# Reading the interface between a minibinder and a Nudix hydrolase domain

The target was a Nudix hydrolase domain-containing protein from Planctomycetota.

Target sequence: MSIAQVEHILVVPTAEFRNLGYFQGFSPDAPRYLKHLLQPALISFRPRPEMEEDPSFKQLIPYVIFEYVDADGEAWVFQYVRGKGQGESRLHSKRSVGVGGHISSEDAAEHLSGNPYEEGMRRELDEEVEIGCEYEIECVGLINDDQNPVGQVHLGVVHRCRVVQPAVRPRESEIIEAGFVPVSQLLEELDRCETWSSICLQALYG

The binder was a helical miniprotein of 71 residues.

Starting sequence: DVEEAVLLFAALEENNEDEAKAALEAIESMDDDDRASAVIYLNIAVWSLEISGELSEELQEIVDEFRKRIQ

A model of the two together, with the target as the first chain:
């Protein structure tokens, strides 16, 4: 019998999040929430399989969107669709604009001289996309979506990555449609977006 | 080890250099595994104060010097 190594991921207590002022959707007040929630007494690294089924904790997820502003001042956002299965199954896939994942204690242990959150976020970005130009990245808010079971165990930390060129490319072979799309078009097609992408686009551009 | 990171956070939030130095010295004196764990929590806590704009330049320098000593 082999003992599998499970990933331990950064979580915060759901009750503490609620006590700070509950919201459904998007909040631009990330500094206030994060200052409180990231206190050493409140954070922990817990086994991911358990956390996926325990809404008393929220897994902290960097969620990075890429924005390019063209010469006319029009904003474009990187979007992609993950393919599942073959043929017609892609018709059920949702558009996403966010890139990110979990912050693990294993990643944090590799970079003790730096910020474990930013290092984990950078690792997730490097695994998912290639960024072929200069960029600036900024935390712009939080996403909470308690209207489904997956959302109940996650708290999104939204970062806007402003790229100087529309030079973001997916690294994953399962992505079948990717590229920058005008924000005006994305806003007209929100029903095609996954929930966090729809919340993020509406809050930042709607 | 979490306890020392908790003490450090409080000292940084209160802009208390003496308590911040004391907590960092306690962390530095830990064995390697305990110190590594405490430093992870320390680095997250420092980031939360940087986001909120609540970390003074003096305390940032103290933290940065500590990071250099434990590399």

The site on the target combined a largely helical stretch from P31 to A41, a hydrophobic patch around L10, I43 and F45, and a flank from A108 to E118. The binder met it mainly with helices 1 and 3. Every structure and outcome here was predicted by computer, and none was measured. Each mutant was built on the baseline, the best design up to that point, and compared with it.

## The polar contacts and the surface around target P40

The E13K+N43H mutant was predicted to perform worse against the target than the baseline. Binder E13 had formed a salt bridge with target K35, whereas lysine, with the same charge as K35, made no steady contact. Binder H43 kept the asparagine's hydrogen bond to the backbone of target L112 but lost the one to G114. Either loss could have mattered.

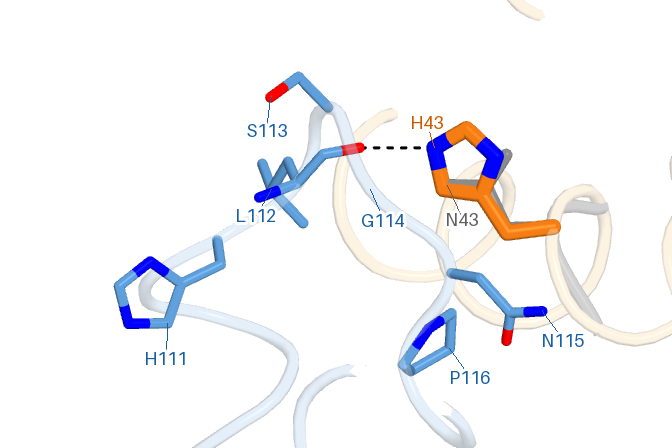
N43H beside target L112, G114 and P116, with the old side chain gray, the new one orange and target residues blue. Throughout, dashed lines are the polar contacts of just the one model drawn; a bond that most other predictions lack is treated as absent in the text.

With A5W+L49D+E54Y, predicted binding suffered badly, and no reliable bound structure emerged. Binder A5 had rested against target P40, where tryptophan may have been too bulky. Binder L49 and E54 had both touched target K35, and tyrosine could not replace the salt bridge from E54.

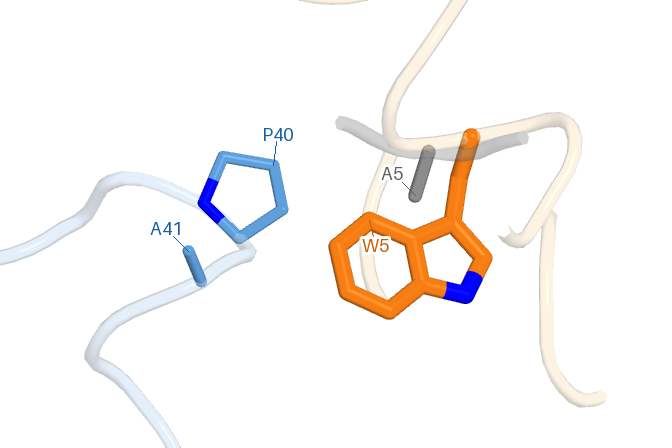
A5W beside target P40 and A41.

Carrying A5L+V39A+A45Y, the binder was expected to attach less firmly. Binder L5 still reached target P40, but the shortened A39 only grazed target L112. Binder Y45 lay against target Q39 instead of P40, and binder V6 lost target P40 and A41, suggesting that the added bulk displaced helix 1.

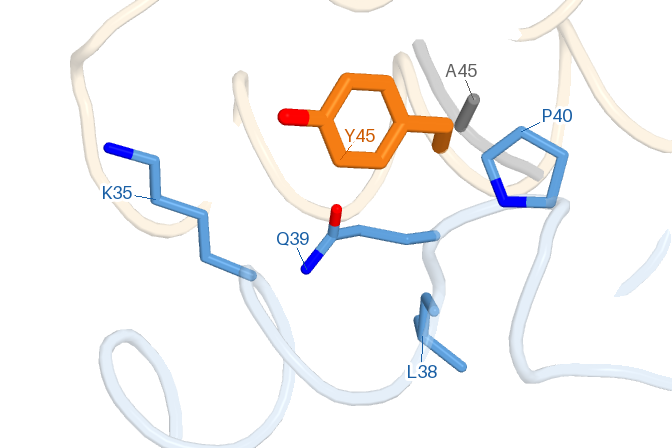
A45Y among target K35, L38, Q39 and P40.

Taking on V6I+Q71M brought essentially no change in predicted binding. Binder I6 covered target P40 and A41 as valine had, and binder M71 met target S113 as glutamine had. The extra hydrophobic surface found no new partners.

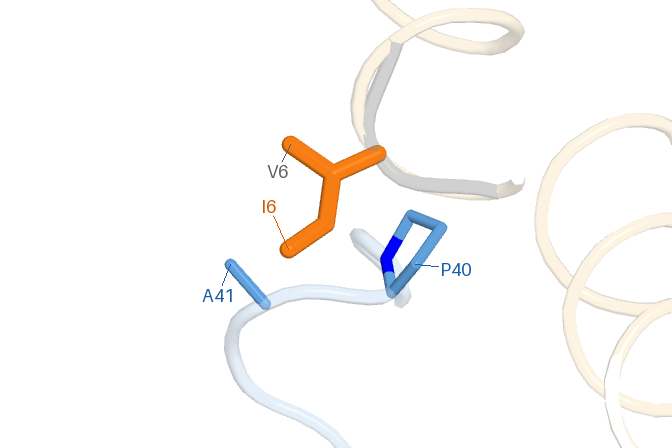
V6I beside target P40 and A41.

## Helix 3 and the hydrophobic patch

According to the prediction, Y41E+L49S made the binder far worse at holding the target, leaving no trustworthy model of the complex. The ring of binder Y41 had covered target P40, I43 and F45, a nonpolar surface where a charged glutamate would probably be costly to bury. Serine also lacked the reach that binder L49 had used to meet target K35.

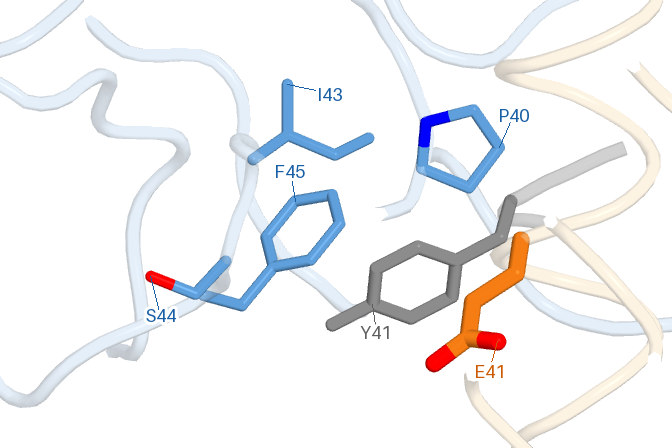
Y41E beside target P40, I43, S44 and F45.

Y41Q+I44L+A45G came out behind the baseline in the calculation. Of the tyrosine's three partners, binder Q41 retained only target I43. Binder L44, an isomer of the original isoleucine, lost target L38, and binder G45 gave up target P40. Packing thinned at all three positions, and glycine may also have loosened the helix.

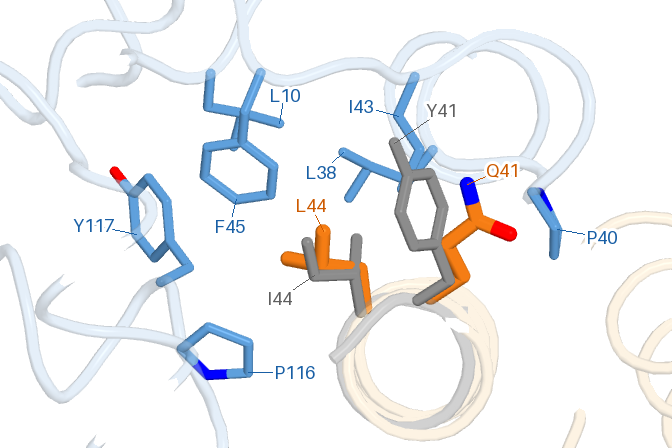
I44L and Y41Q among target L10, L38, P40, I43, F45 and P116.

The N43M+L49W mutant was modelled as roughly on a par with the baseline. Binder M43 stayed against target P116 but lost the hydrogen bonds to the L112 and G114 backbone, while binder W49 still touched target K35. Elsewhere, binder W47 gained a hydrogen bond to target E118 and binder E13 lost its salt bridge, so gains and losses may have cancelled.

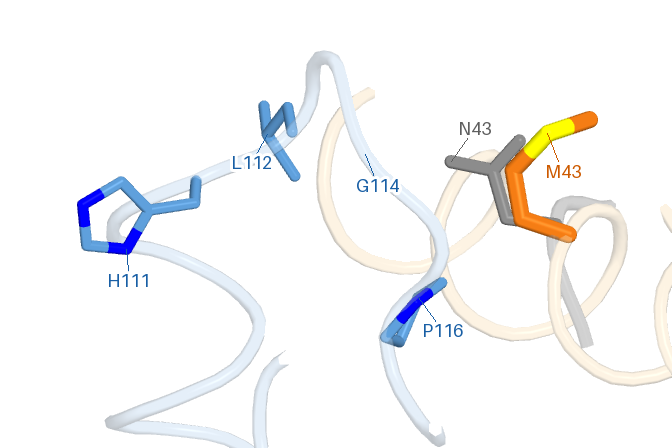
N43M beside target L112, G114 and P116.

With E13K+I40F, predicted binding fell sharply, and the binder could not be placed with confidence. Binder I40 had nestled among target F45, A108, A109 and L112, where a rigid ring may not have fitted. E13K again removed the acidic partner of target K35, but its earlier mutant had fared less badly, which cast suspicion on the phenylalanine.

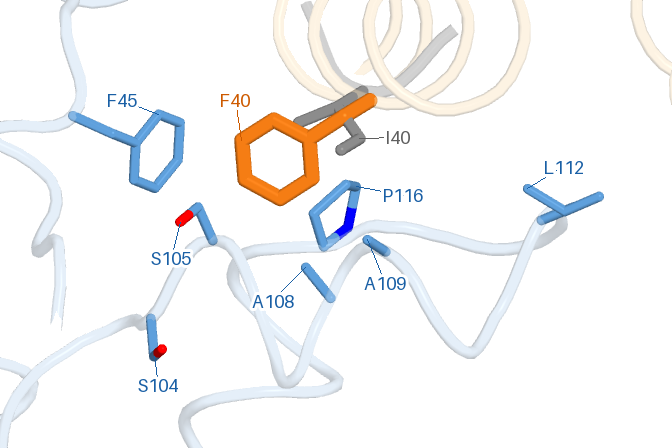
I40F among target F45, A108, A109 and L112.

## The face of helix 1 and the length of helix 3

Carrying V6M+F9G+E13Y, the binder was predicted to attach much less firmly. Binder M6 kept only target A41, and glycine removed the ring of binder F9 from target Q39 and P40. Binder Y13 traded its salt bridge for a hydrogen bond to the backbone of target K35 and contact with Q39. Binder A5 also came off target P40, so helix 1 had nearly abandoned that proline.

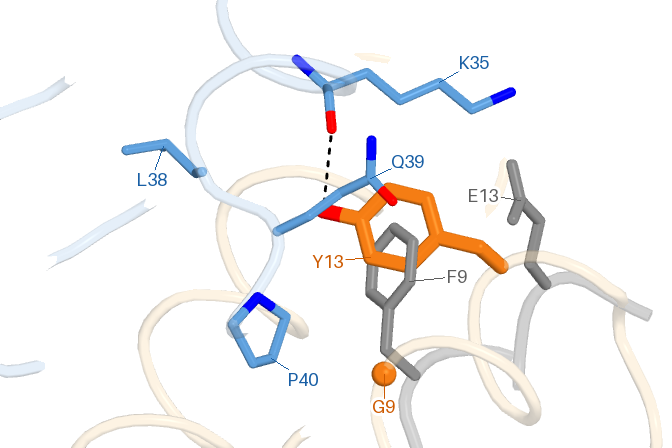
E13Y and F9G beside target K35, Q39 and P40.

Adopting V6I+I40Y+Y41F resulted in a large predicted loss of binding, with no dependable bound arrangement. V6I had appeared harmless earlier, and Y41F kept the ring that had covered target P40, I43 and F45. The likeliest cause was therefore I40Y, another aromatic in the isoleucine's pocket, although it was never tested alone.

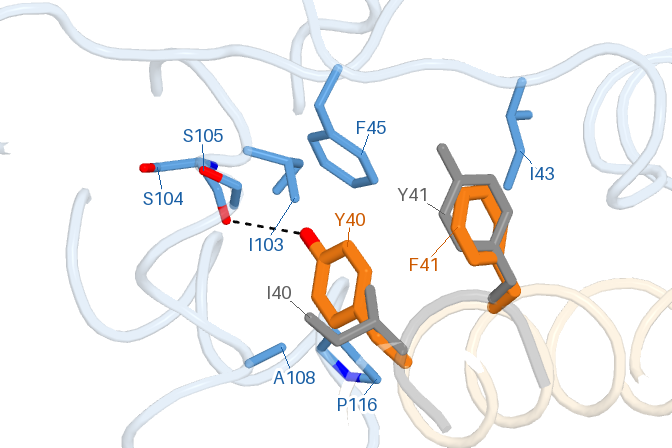
I40Y and Y41F near target I43, F45, A108 and P116.

By the prediction, V39S+I51W left the binder far worse at holding the target. Binder W51 added target A30, P31 and C139 to the isoleucine's contact with L34. However, binder S39 scarcely reached target L112, binder I40 lost L112, and binder S52 lost target K35. The large ring may have gained its contacts by unseating helix 3.

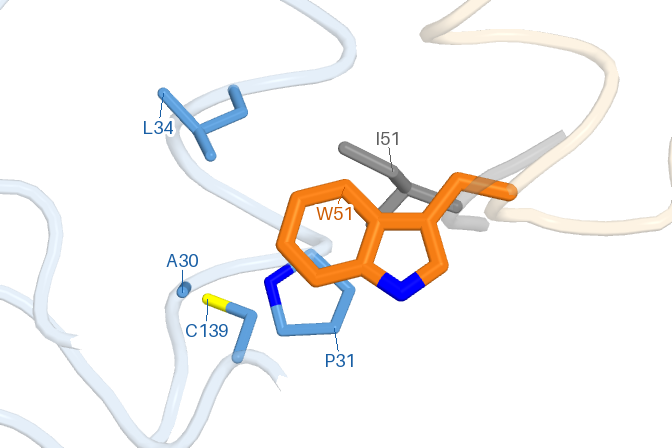
I51W among target A30, P31, L34 and C139.

## The edges of the site

V6Q+S48A came out ahead in the calculation and became the baseline. Binder Q6 preserved the valine's packing against target P40 and A41 while adding hydrogen bonds to Q39 and the A41 backbone, which isoleucine and methionine side chains could not offer. Binder A48 lost target K35 but kept L38, a nonpolar neighbor that plausibly suited alanine better than serine.

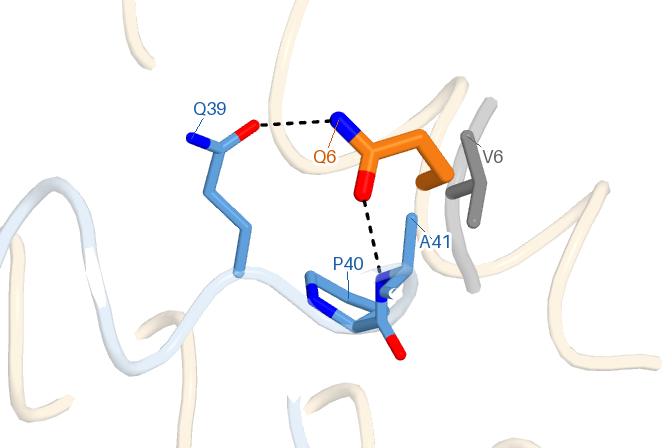
V6Q beside target Q39, P40 and A41.

The F9Y+N43M+I44L mutant was predicted to perform worse than this new baseline. Binder Y9 added a hydrogen bond to the backbone of target K35, but binder M43 lost those to target L112 and G114. Binder L44 gained target Y117 and again let go of L38, hinting that the branching of isoleucine fitted better.

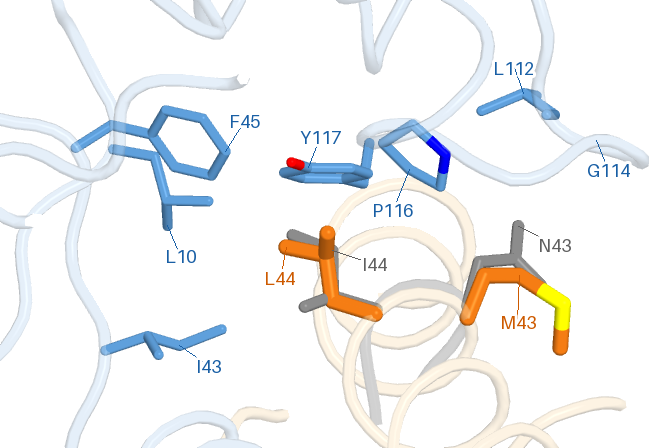
I44L and N43M among target L10, F45, L112, G114, P116 and Y117.

With F9Y+L42M+E54D, predicted binding improved, and all three substitutions were carried forward. Binder Y9 kept the ring against target Q39 and P40 and again bonded to the K35 backbone. Binder position 42 made no steady contact as either residue, and binder D54 retained the salt bridge to target K35. The tyrosine hydroxyl was the most visible explanation, though its effect was not isolated.

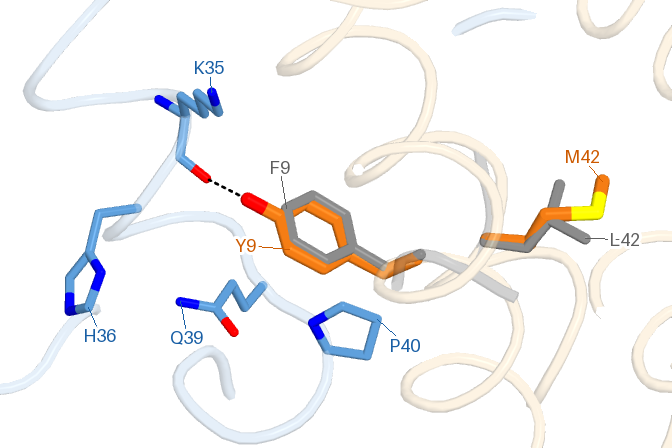
F9Y and L42M, shown with target K35, H36, Q39 and P40.

Carrying N43M+I51L+R67L, the binder was expected to attach more firmly, and this mutant became the baseline. Binder M43 exchanged the hydrogen bonds to target L112 and G114 for a backbone hydrogen bond to N115, while staying on P116. Binder L51 moved from target L34 to P31 and C139, and binder L67 lost the arginine's faint contact with target S113. Binder W47 gained target E118 and H159, while binder V39 left target L112. Because N43M had now appeared with three different outcomes, its contribution remained uncertain.

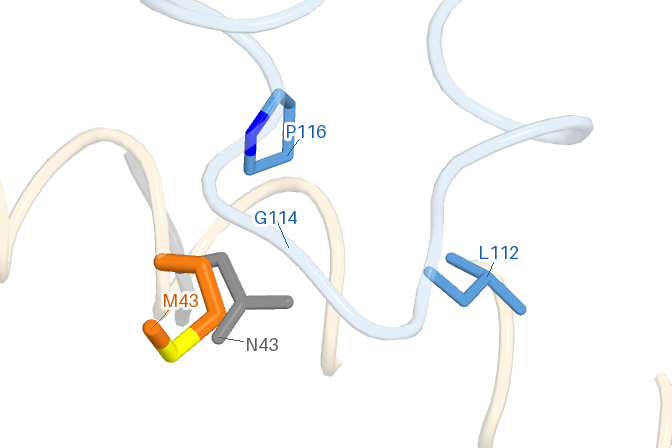
N43M beside target L112, G114 and P116.

## What the target wants from a binder

The best design overall combined V6Q+F9Y+L42M+N43M+S48A+I51L+E54D+R67L. It had a confidently modelled interface and was predicted to bind far better than the starting design.

Final sequence: DVEEAQLLYAALEENNEDEAKAALEAIESMDDDDRASAVIYMMIAVWALELSGDLSEELQEIVDEFLKRIQ

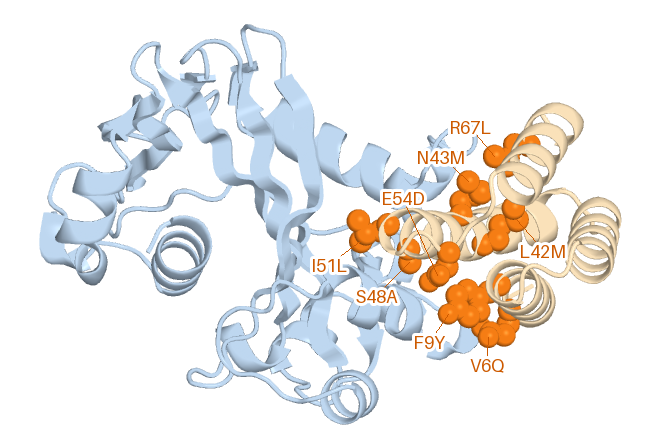
The whole final complex, with the target pale blue, the binder pale orange and side chains that differ from the start as orange spheres.

The predictions favored a closely fitted hydrophobic core on binder helix 3. It comprised isoleucines at 40 and 44 around target F45 and P116, an aromatic at 41 over target P40, I43 and F45, and alanines at 45 and 48. Binder W47, never varied, spanned target L38, Y117, E118 and H159, with a medium-sized leucine nearby at 51.

At the rim, they favored binder side chains that both packed and hydrogen bonded, namely glutamine at 6 and tyrosine at 9, with acids at 13 and 54 flanking target K35. They disfavored mutants with aromatics at binder positions 5, 40, 45 or 51, lysine at 13, leucine at 44, glycine at 9 or 45, smaller residues at 39, or polar replacements at 41 and 49. Since every mutant combined substitutions, these single-position preferences remained inferences.